Design review of a minibinder against a DUF3237 family protein

The target was a DUF3237 family protein from an Actinomycetes bacterium: MTAALENEWPLEPEFLFEFFMELDPEKRISVDAGNSPKGHRIVGTTSGGWIKGPSINATVLSAVDYPVVRPDDTLGVDMRAVAHTDDGENLYFTYVGFITPWSQVIKARMGEVIDPKSIEWKVSMDFEVGSAKYDWLNRSLIVARGALAPGGFLYRAYKLN

The starting binder was: DEDQKEVLEIMDRFLAKHGKDKSDPRRKKVVKLLDEAKAGDNTAYLHLLYKMHEYILALGVDLYPQ

In silico complex, binder last:
């Protein structure tokens, strides 16, 4: 029974694009909102990045991140970004999720050998687009996995069908 | 705890090797938080994890495995 239901109603990822969110410390404004019952929030700006895929290519124009350093060694991810496609359309997108254990990512940044499977790094993405060409983004349920990359964060994004 | 002490020791070694510019305000922030975390301030430890991440990127010496 379980196998038959799964075959009739698959939830299958379809690759859409990779994207990169640039952290440029010379341009970044980083404001410590302090520790609260909701965790330790740091609000920061980013001013670069890209989206590259078979159906969409864009430049990230600006973004504000609102991460929460949680007491359970998890980084809460919360991003709001705007991008401009190579063919002239504007995109607004957000993503939320988490990275855990966050300390393992920091150890990897410092050169420690860390099993990539020991880190959960996933976000859910939401798009708002007024373009007819990219209107399909308005009705896409998108998840992405993240990874470290030089100068920022790299993500690989999938539409769930 | 034991896991936190390990992370702090790795940070000490990283700073000794890669954090040469003691006048950098990002380094000063990391060192301040590191001292507070070593003194048992868990809030400082959690904050340090994020600030160390930002500092490593600023140094341009990313050592992460792919």
């Amino acid at each position: 029974m379980t196998a038959a239901l799964e075959n009739e109603w698959p939830l299958e990822p379809e690759f859409l694009f990779e994207f990169f969110m640039e952290l440029d410390p010379e341009k970044r404004i980083s404001v410590d909102a302090g520790n609260s019952p909701k965790g330790h929030r740091i609000v920061g700006t980013t001013s670069g990045g890209w989206i590259k895929g078979p159906s969409i290519n864009a430049t990230v124009l600006s973004a504000v991140d609102y991460p929460v350093v949680r007491p359970d060694d998890t980084l809460g991810v919360d991003m709001r970004a705007v991008a401009h496609t190579d063919d002239g359309e504007n995109l607004y997108f957000t993503y939320v999720g988490f990275i855990t254990p966050w300390s393992q990512v920091i150890k990897a940044r410092m050169g420690e050998v860390i099993d990539p499977k020991s880190i959960e790094w996933k976000v859910s993405m939401d798009f708002e687009v007024g373009s007819a060409k990219y209107d399909w983004l308005n009705r896409s349920l998108i998840v992405a996995r993240g990874a470290l990359a030089p100068g920022g964060f790299l993500y690989r994004a999938y539409k769930l069908n | 705890d034991e896991d936190q002490k390990e992370v702090l020791e790795i940070m000490d070694r990283f700073l000794a090797k890669h954090g040469k510019d003691k006048s950098d305000p990002r380094r000063k922030k990391v060192v301040k938080l590191l001292d507070e975390a070593k003194a048992g301030d868990n809030t400082a430890y959690l904050h340090l994890l994020y600030k160390m991440h930002e500092y490593i990127l600023a140094l341009g010496v990313d050592l992460y495995p792919q």

All structures and binding outcomes described here were computed, not measured.

The first mutant combined Ile10Met, His47Ile and Ile56Val, which seemed to hurt predicted binding badly. Binder Ile10 and Ile56 had both rested against target Met110, while His47 had hydrogen-bonded to target Asp32, which an isoleucine side chain cannot do. The mutant could not be placed reliably, leaving the cause open, and the starting design remained the baseline.

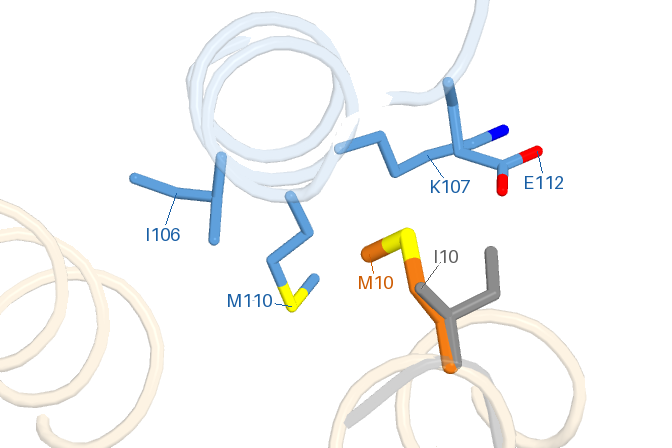
Ile10Met overlaid on the earlier pose, with the old side chain gray, the new one orange, and target Ile106, Lys107, Met110 and Glu112 blue. Dashes in these pictures mark polar contacts in a single prediction; the text follows the consensus of the predictions, so the two can differ.

Arg26Met, Tyr50Ser and Asp62Asn were together predicted to be a roughly neutral change, and were not kept. The binder lost salt bridges to target Glu26 and Arg109, and Ser50 only grazed the hydrophobic patch that tyrosine had covered. A new bridge from binder Lys51 to target Asp32 may have compensated, but the contacts did not fully explain this tolerance.

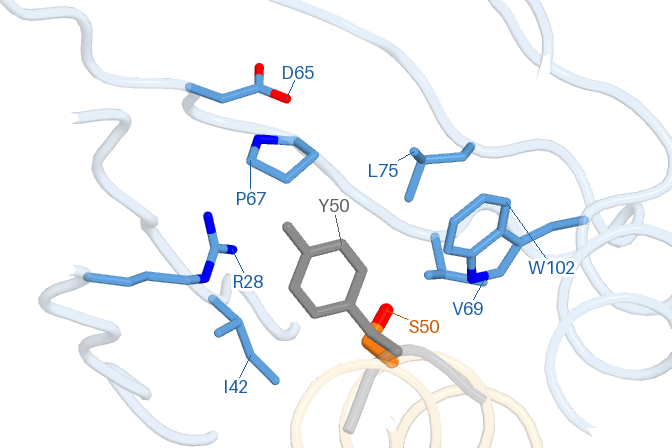
Tyr50Ser among target Arg28, Ile42, Pro67, Val69, Leu75 and Trp102.

With Leu46Tyr, Ile56Ala and Asp62Glu, the complex was expected to be far less stable. Binder Leu46 had touched target Val69 and Pro71, and Ile56 and Asp62 had both engaged target Arg109. No trustworthy arrangement emerged, so crowding by tyrosine or a gap left by alanine could only be suspected. The baseline stood.

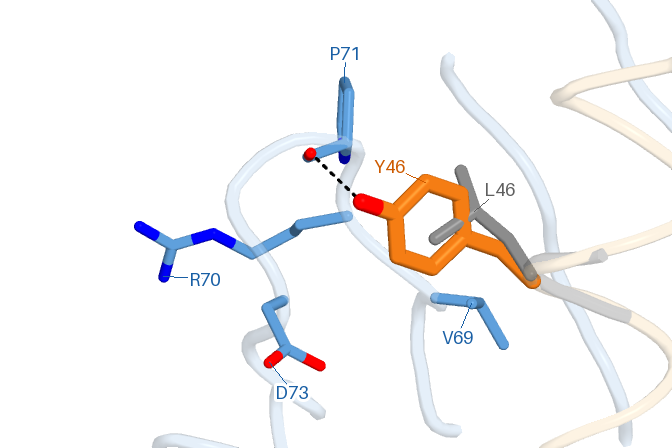
Leu46Tyr beside target Val69, Arg70, Pro71 and Asp73.

Tyr50Trp with Glu54Asp appeared inconsequential for predicted binding, and the pair was set aside. Tryptophan covered much the same hydrophobic patch but hydrogen-bonded to target Ser30 instead of Arg28. The shorter acid kept the salt bridge to target Arg28 and also bonded to Ser30. Lost contacts with target Glu26 and Asn35 may have offset any gain.

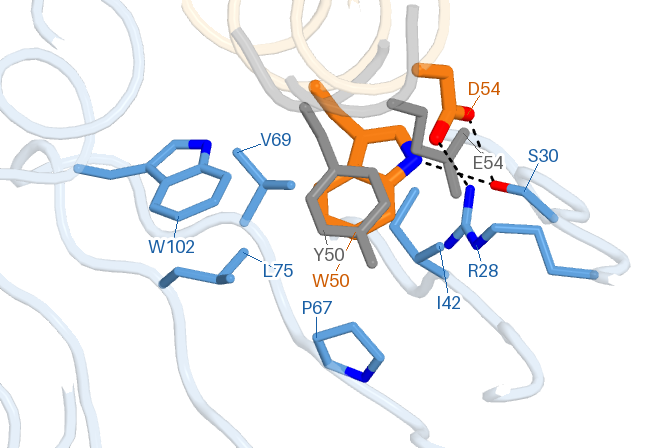
Tyr50Trp and Glu54Asp with target Arg28, Ser30, Ile42 and Trp102.

In the mutant carrying Glu54Arg and Ile56Met, the binder's modelled hold was far weaker. Binder Glu54 had paired with target Arg28, so reversing its charge plausibly turned attraction into repulsion. Methionine may also have fitted less well than isoleucine against target Arg109 and Met110. There was no dependable structure to check either idea, and both swaps were dropped.

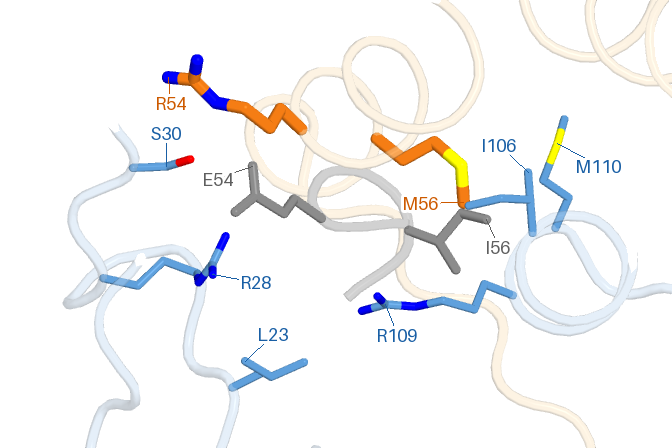
Glu54Arg and Ile56Met with target Arg28, Ser30, Arg109 and Met110.

The Ile10Glu, Leu63Lys and Pro65Lys swaps seemed to do severe harm to predicted binding and were discarded. All three put charges where nonpolar side chains had met the target stretch from Lys107 to Glu112. Glutamate might also have repelled target Glu112, though the mutant's placement was too uncertain to tell.

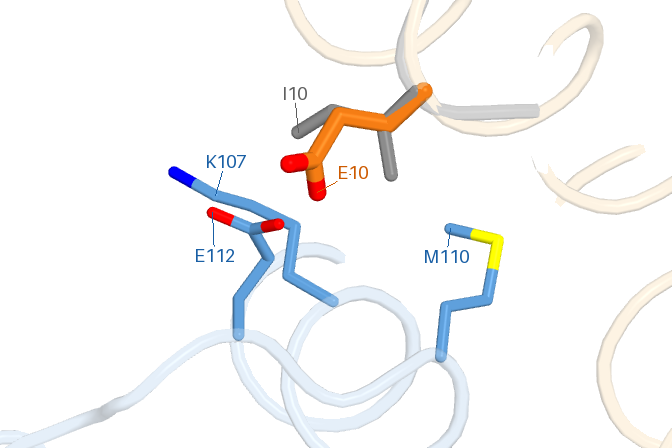
Ile10Glu overlaid on the earlier pose, near target Lys107, Met110 and Glu112.

Glu54Asp, Leu63Gly and Tyr64Val gave what was predicted to be a better binder, which became the baseline. Asp54 again added a hydrogen bond to target Ser30 while holding Arg28. Gly63 gave up leucine's packing but kept the backbone hydrogen bond to target Arg109, which needs no side chain. Val64 lost tyrosine's backbone bond to target Ala108 and settled against Arg109, Leu148 and Ala149. Since Glu54Asp had been part of a neutral mutant, the loop swaps may have mattered, but neither was isolated.

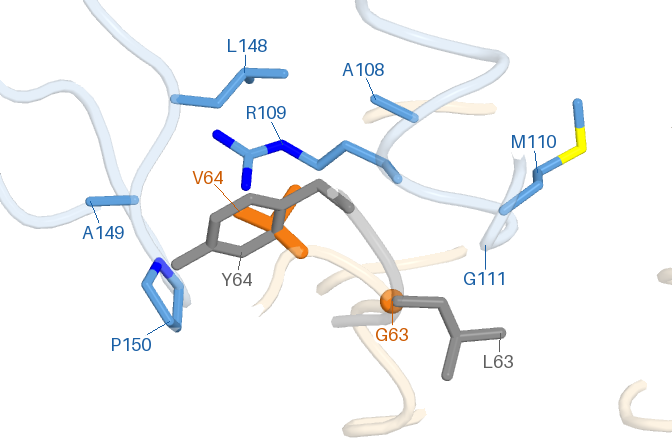
Tyr64Val and Leu63Gly with target Ala108, Arg109, Met110, Leu148 and Ala149.

Once this baseline acquired Phe14Met and Gln66Glu, the computed complex was far less stable, and the pair was rejected. Phe14, on the binder's first helix, had leaned on target Met110, and the terminal Gln66 on target Pro150. Either losing the ring or adding a charge could have been responsible, as no reliable binding mode was found.

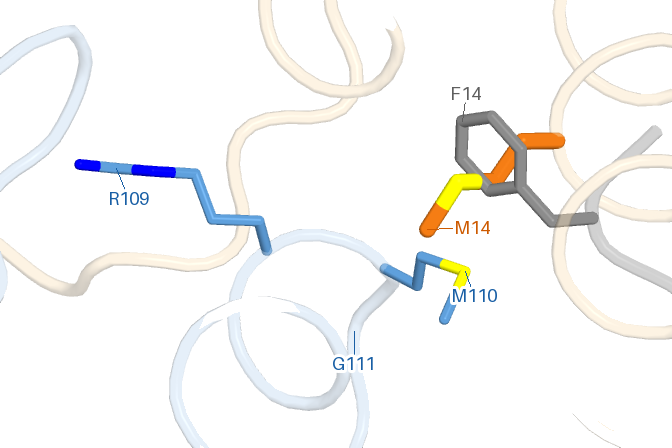
Phe14Met overlaid on the earlier pose, near target Arg109, Met110 and Gly111.

His47Glu with Val64Tyr appeared detrimental to predicted binding, so the baseline stayed. Glutamate replaced a hydrogen bond to target Asp32 with a like charge close beside it, a probable source of repulsion. The restored tyrosine still reached target Leu148 and Ala149 but lacked valine's contact with Arg109.

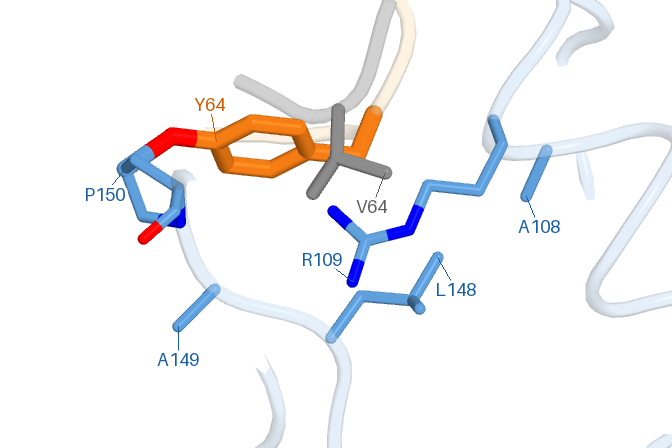
Val64Tyr beside target Ala108, Arg109, Leu148, Ala149 and Pro150.

In the Lys28Gln and His47Arg mutant, the binder's predicted hold was stronger, and both swaps entered the baseline. Arg47 formed a salt bridge with target Asp32 where histidine had offered a hydrogen bond. Binder position 28 had no lasting target contact before or after, so charge pairing was the likelier explanation, consistent with the setback when position 47 was acidic.

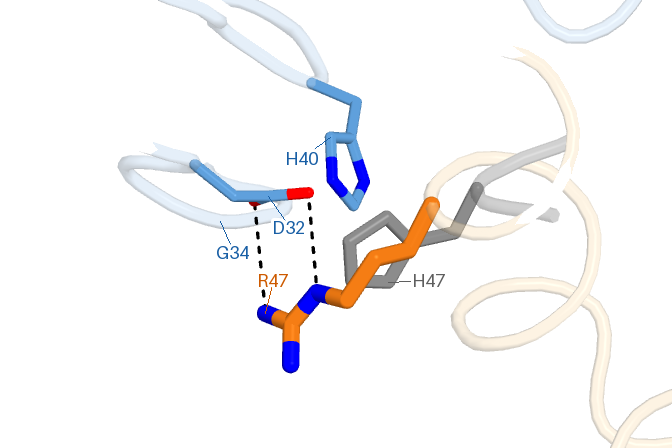
His47Arg with target Asp32, Gly34 and His40.

The Ile10Leu and Leu49Val swaps seemed to hurt modelled binding and were not retained. Leu10 met the same target residues as isoleucine. The shorter Val49 stayed on target Trp102 but no longer reached Val69, and binder Tyr50 lost its contact with target Trp102, suggesting looser packing in the middle of the interface.

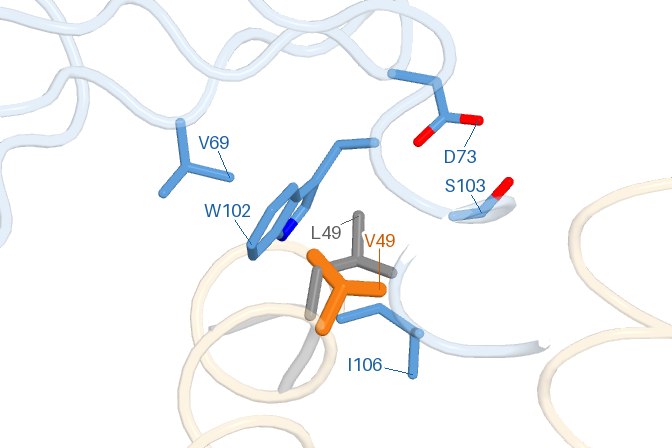
Leu49Val near target Val69, Trp102, Ser103 and Ile106.

Arg47Ala, Ala58Arg and Asp62Gln were predicted to make a worse binder, leaving the baseline in place. Alanine removed the salt bridge to target Asp32, and glutamine lost both the bridge to target Arg109 and a hydrogen bond to the Gly151 backbone. Arg58 touched target Pro25 as alanine had, so the lost charge pairs were the more plausible cause.

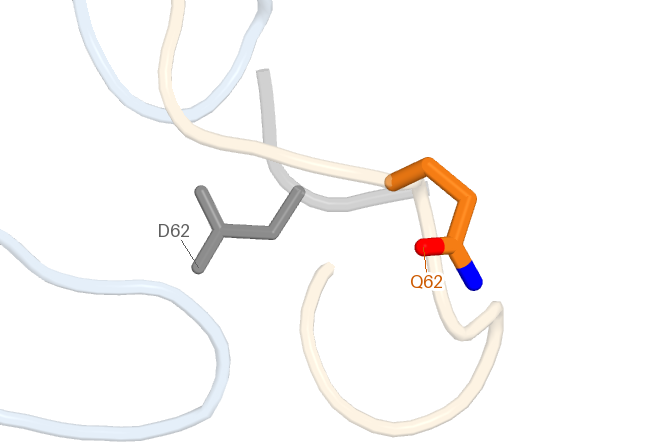
Asp62Gln with the old binder overlaid on the new pose and no target residue near enough to draw.

With Val7Ile, Lys51Arg and Val64Ala, the complex was expected to be about as stable as before. Ile7 packed more fully against the target helix at Ser103, Ile106 and Lys107. Arg51 hydrogen-bonded to target Ser30, which lysine had only brushed, and paired with Asp32. Ala64, however, lost target Ala108 and Arg109. Gains and losses may have cancelled, and nothing was carried forward.

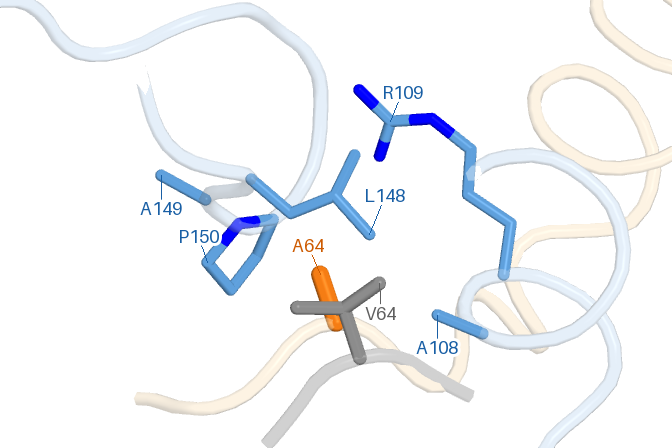
Val64Ala beside target Ala108, Arg109, Leu148, Ala149 and Pro150.

Glu6Arg, Leu49Ile and Ala58His appeared highly detrimental to computed binding and were dropped. The charge reversal removed a salt bridge to target Lys107. Ile49 kept target Trp102 but traded Val69 for Ile106, and binder Tyr50 also lost target Val69, while His58 stayed on target Pro25. Both the broken charge pair and the altered packing could have contributed.

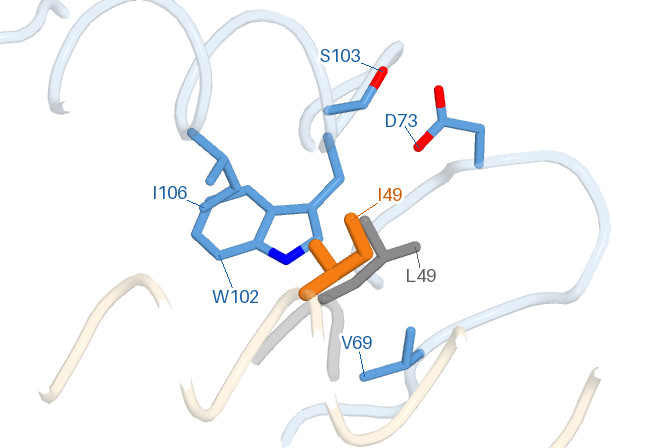
Leu49Ile near target Val69, Trp102, Ser103 and Ile106.

In the Asp62Leu and Gln66Glu mutant, the binder's predicted grip was far weaker, and the baseline held. Leucine touched target Pro150 but could not reproduce aspartate's polar bonds to Arg109 and Gly151, while Glu66 lost glutamine's faint contact with Pro150. Asparagine had earlier been tolerated at binder position 62, so the missing salt bridge was perhaps only part of the cause.

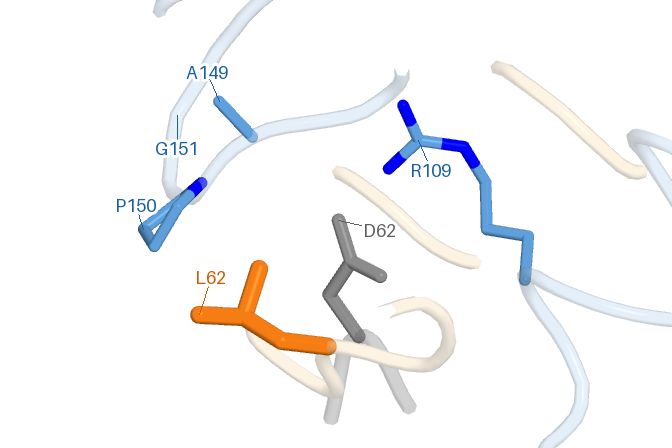
Asp62Leu with target Arg109, Ala149, Pro150 and Gly151.

The Tyr50Trp and Val64Tyr swaps seemed to hurt predicted binding greatly and were rejected. Trp50 again exchanged the hydrogen bond to target Arg28 for one to Ser30 and lost Val69. Tyr64 made no consistent contact, whereas valine had nestled among target Ala108, Arg109 and the Leu148 to Pro150 loop. Because tryptophan had appeared in a neutral mutant, suspicion fell more on tyrosine.

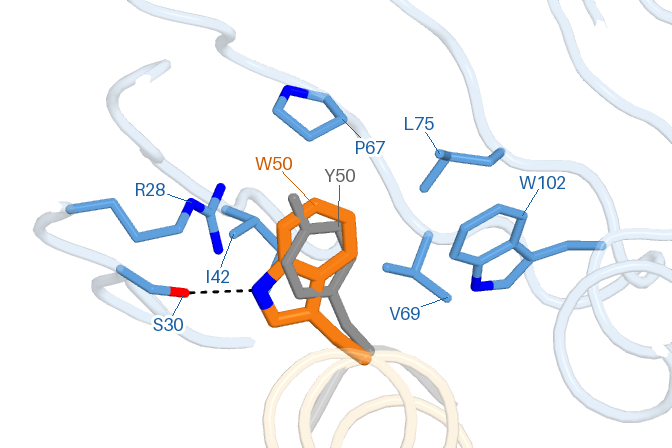
Tyr50Trp among target Arg28, Ser30, Ile42, Val69 and Trp102.

Leu46Met with Val64Tyr was predicted to give a poorer binder and was not adopted. Met46 kept target Val69 but exchanged His40 for Pro71. Tyr64 lay against the target's Leu148 to Pro150 loop without valine's contacts to Ala108 and Arg109, again suggesting that the large ring fitted less well.

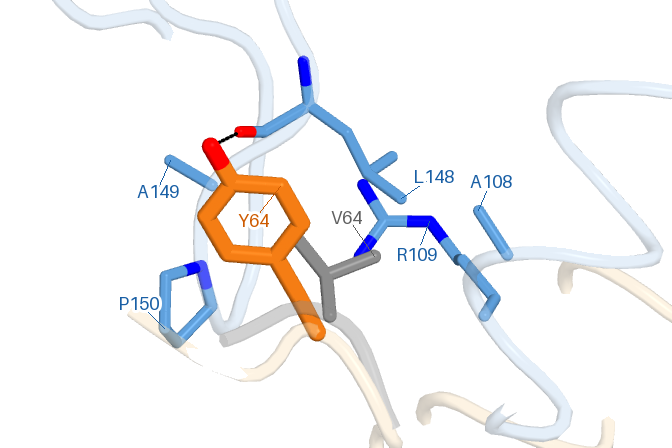
Val64Tyr with target Ala108, Arg109, Leu148, Ala149 and Pro150.

The best design carried Lys28Gln, His47Arg, Glu54Asp, Leu63Gly and Tyr64Val. It was predicted to bind far better than the starting binder, with a confidently modelled interface. Its sequence was: DEDQKEVLEIMDRFLAKHGKDKSDPRRQKVVKLLDEAKAGDNTAYLRLLYKMHDYILALGVDGVPQ

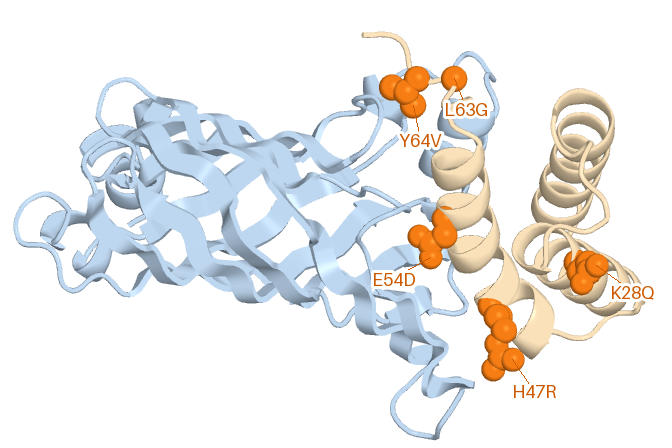
The whole final complex, with the target pale blue, the binder pale orange and the side chains that differ from the start as orange spheres.

The predictions favored complementary charges around a hydrophobic center, although every mutant held several swaps and so each preference remained an inference. Binder Arg47 paired with target Asp32, and binder Glu6, Asp54 and Asp62 with target Lys107, Arg28 and Arg109, respectively. In the center, binder Leu46, Leu49 and Tyr50 shared target Val69, and binder Leu49, Tyr50 and His53 met target Trp102. Leucine was preferred at 49 over valine or isoleucine, whereas position 50 was more tolerant than its broad contacts implied.

Around target Met110, the predictions favored keeping the binder's hydrophobic Ile10, Phe14 and Ile56, since every mutant that altered one fared worse, even when the swap was conservative. In the binder's tail, they favored aspartate at 62, glycine at 63 with its backbone bond intact, and a compact nonpolar residue such as valine at 64. They argued against arginine at 6 or 54, glutamate at 47 or 66, and a return to tyrosine at 64.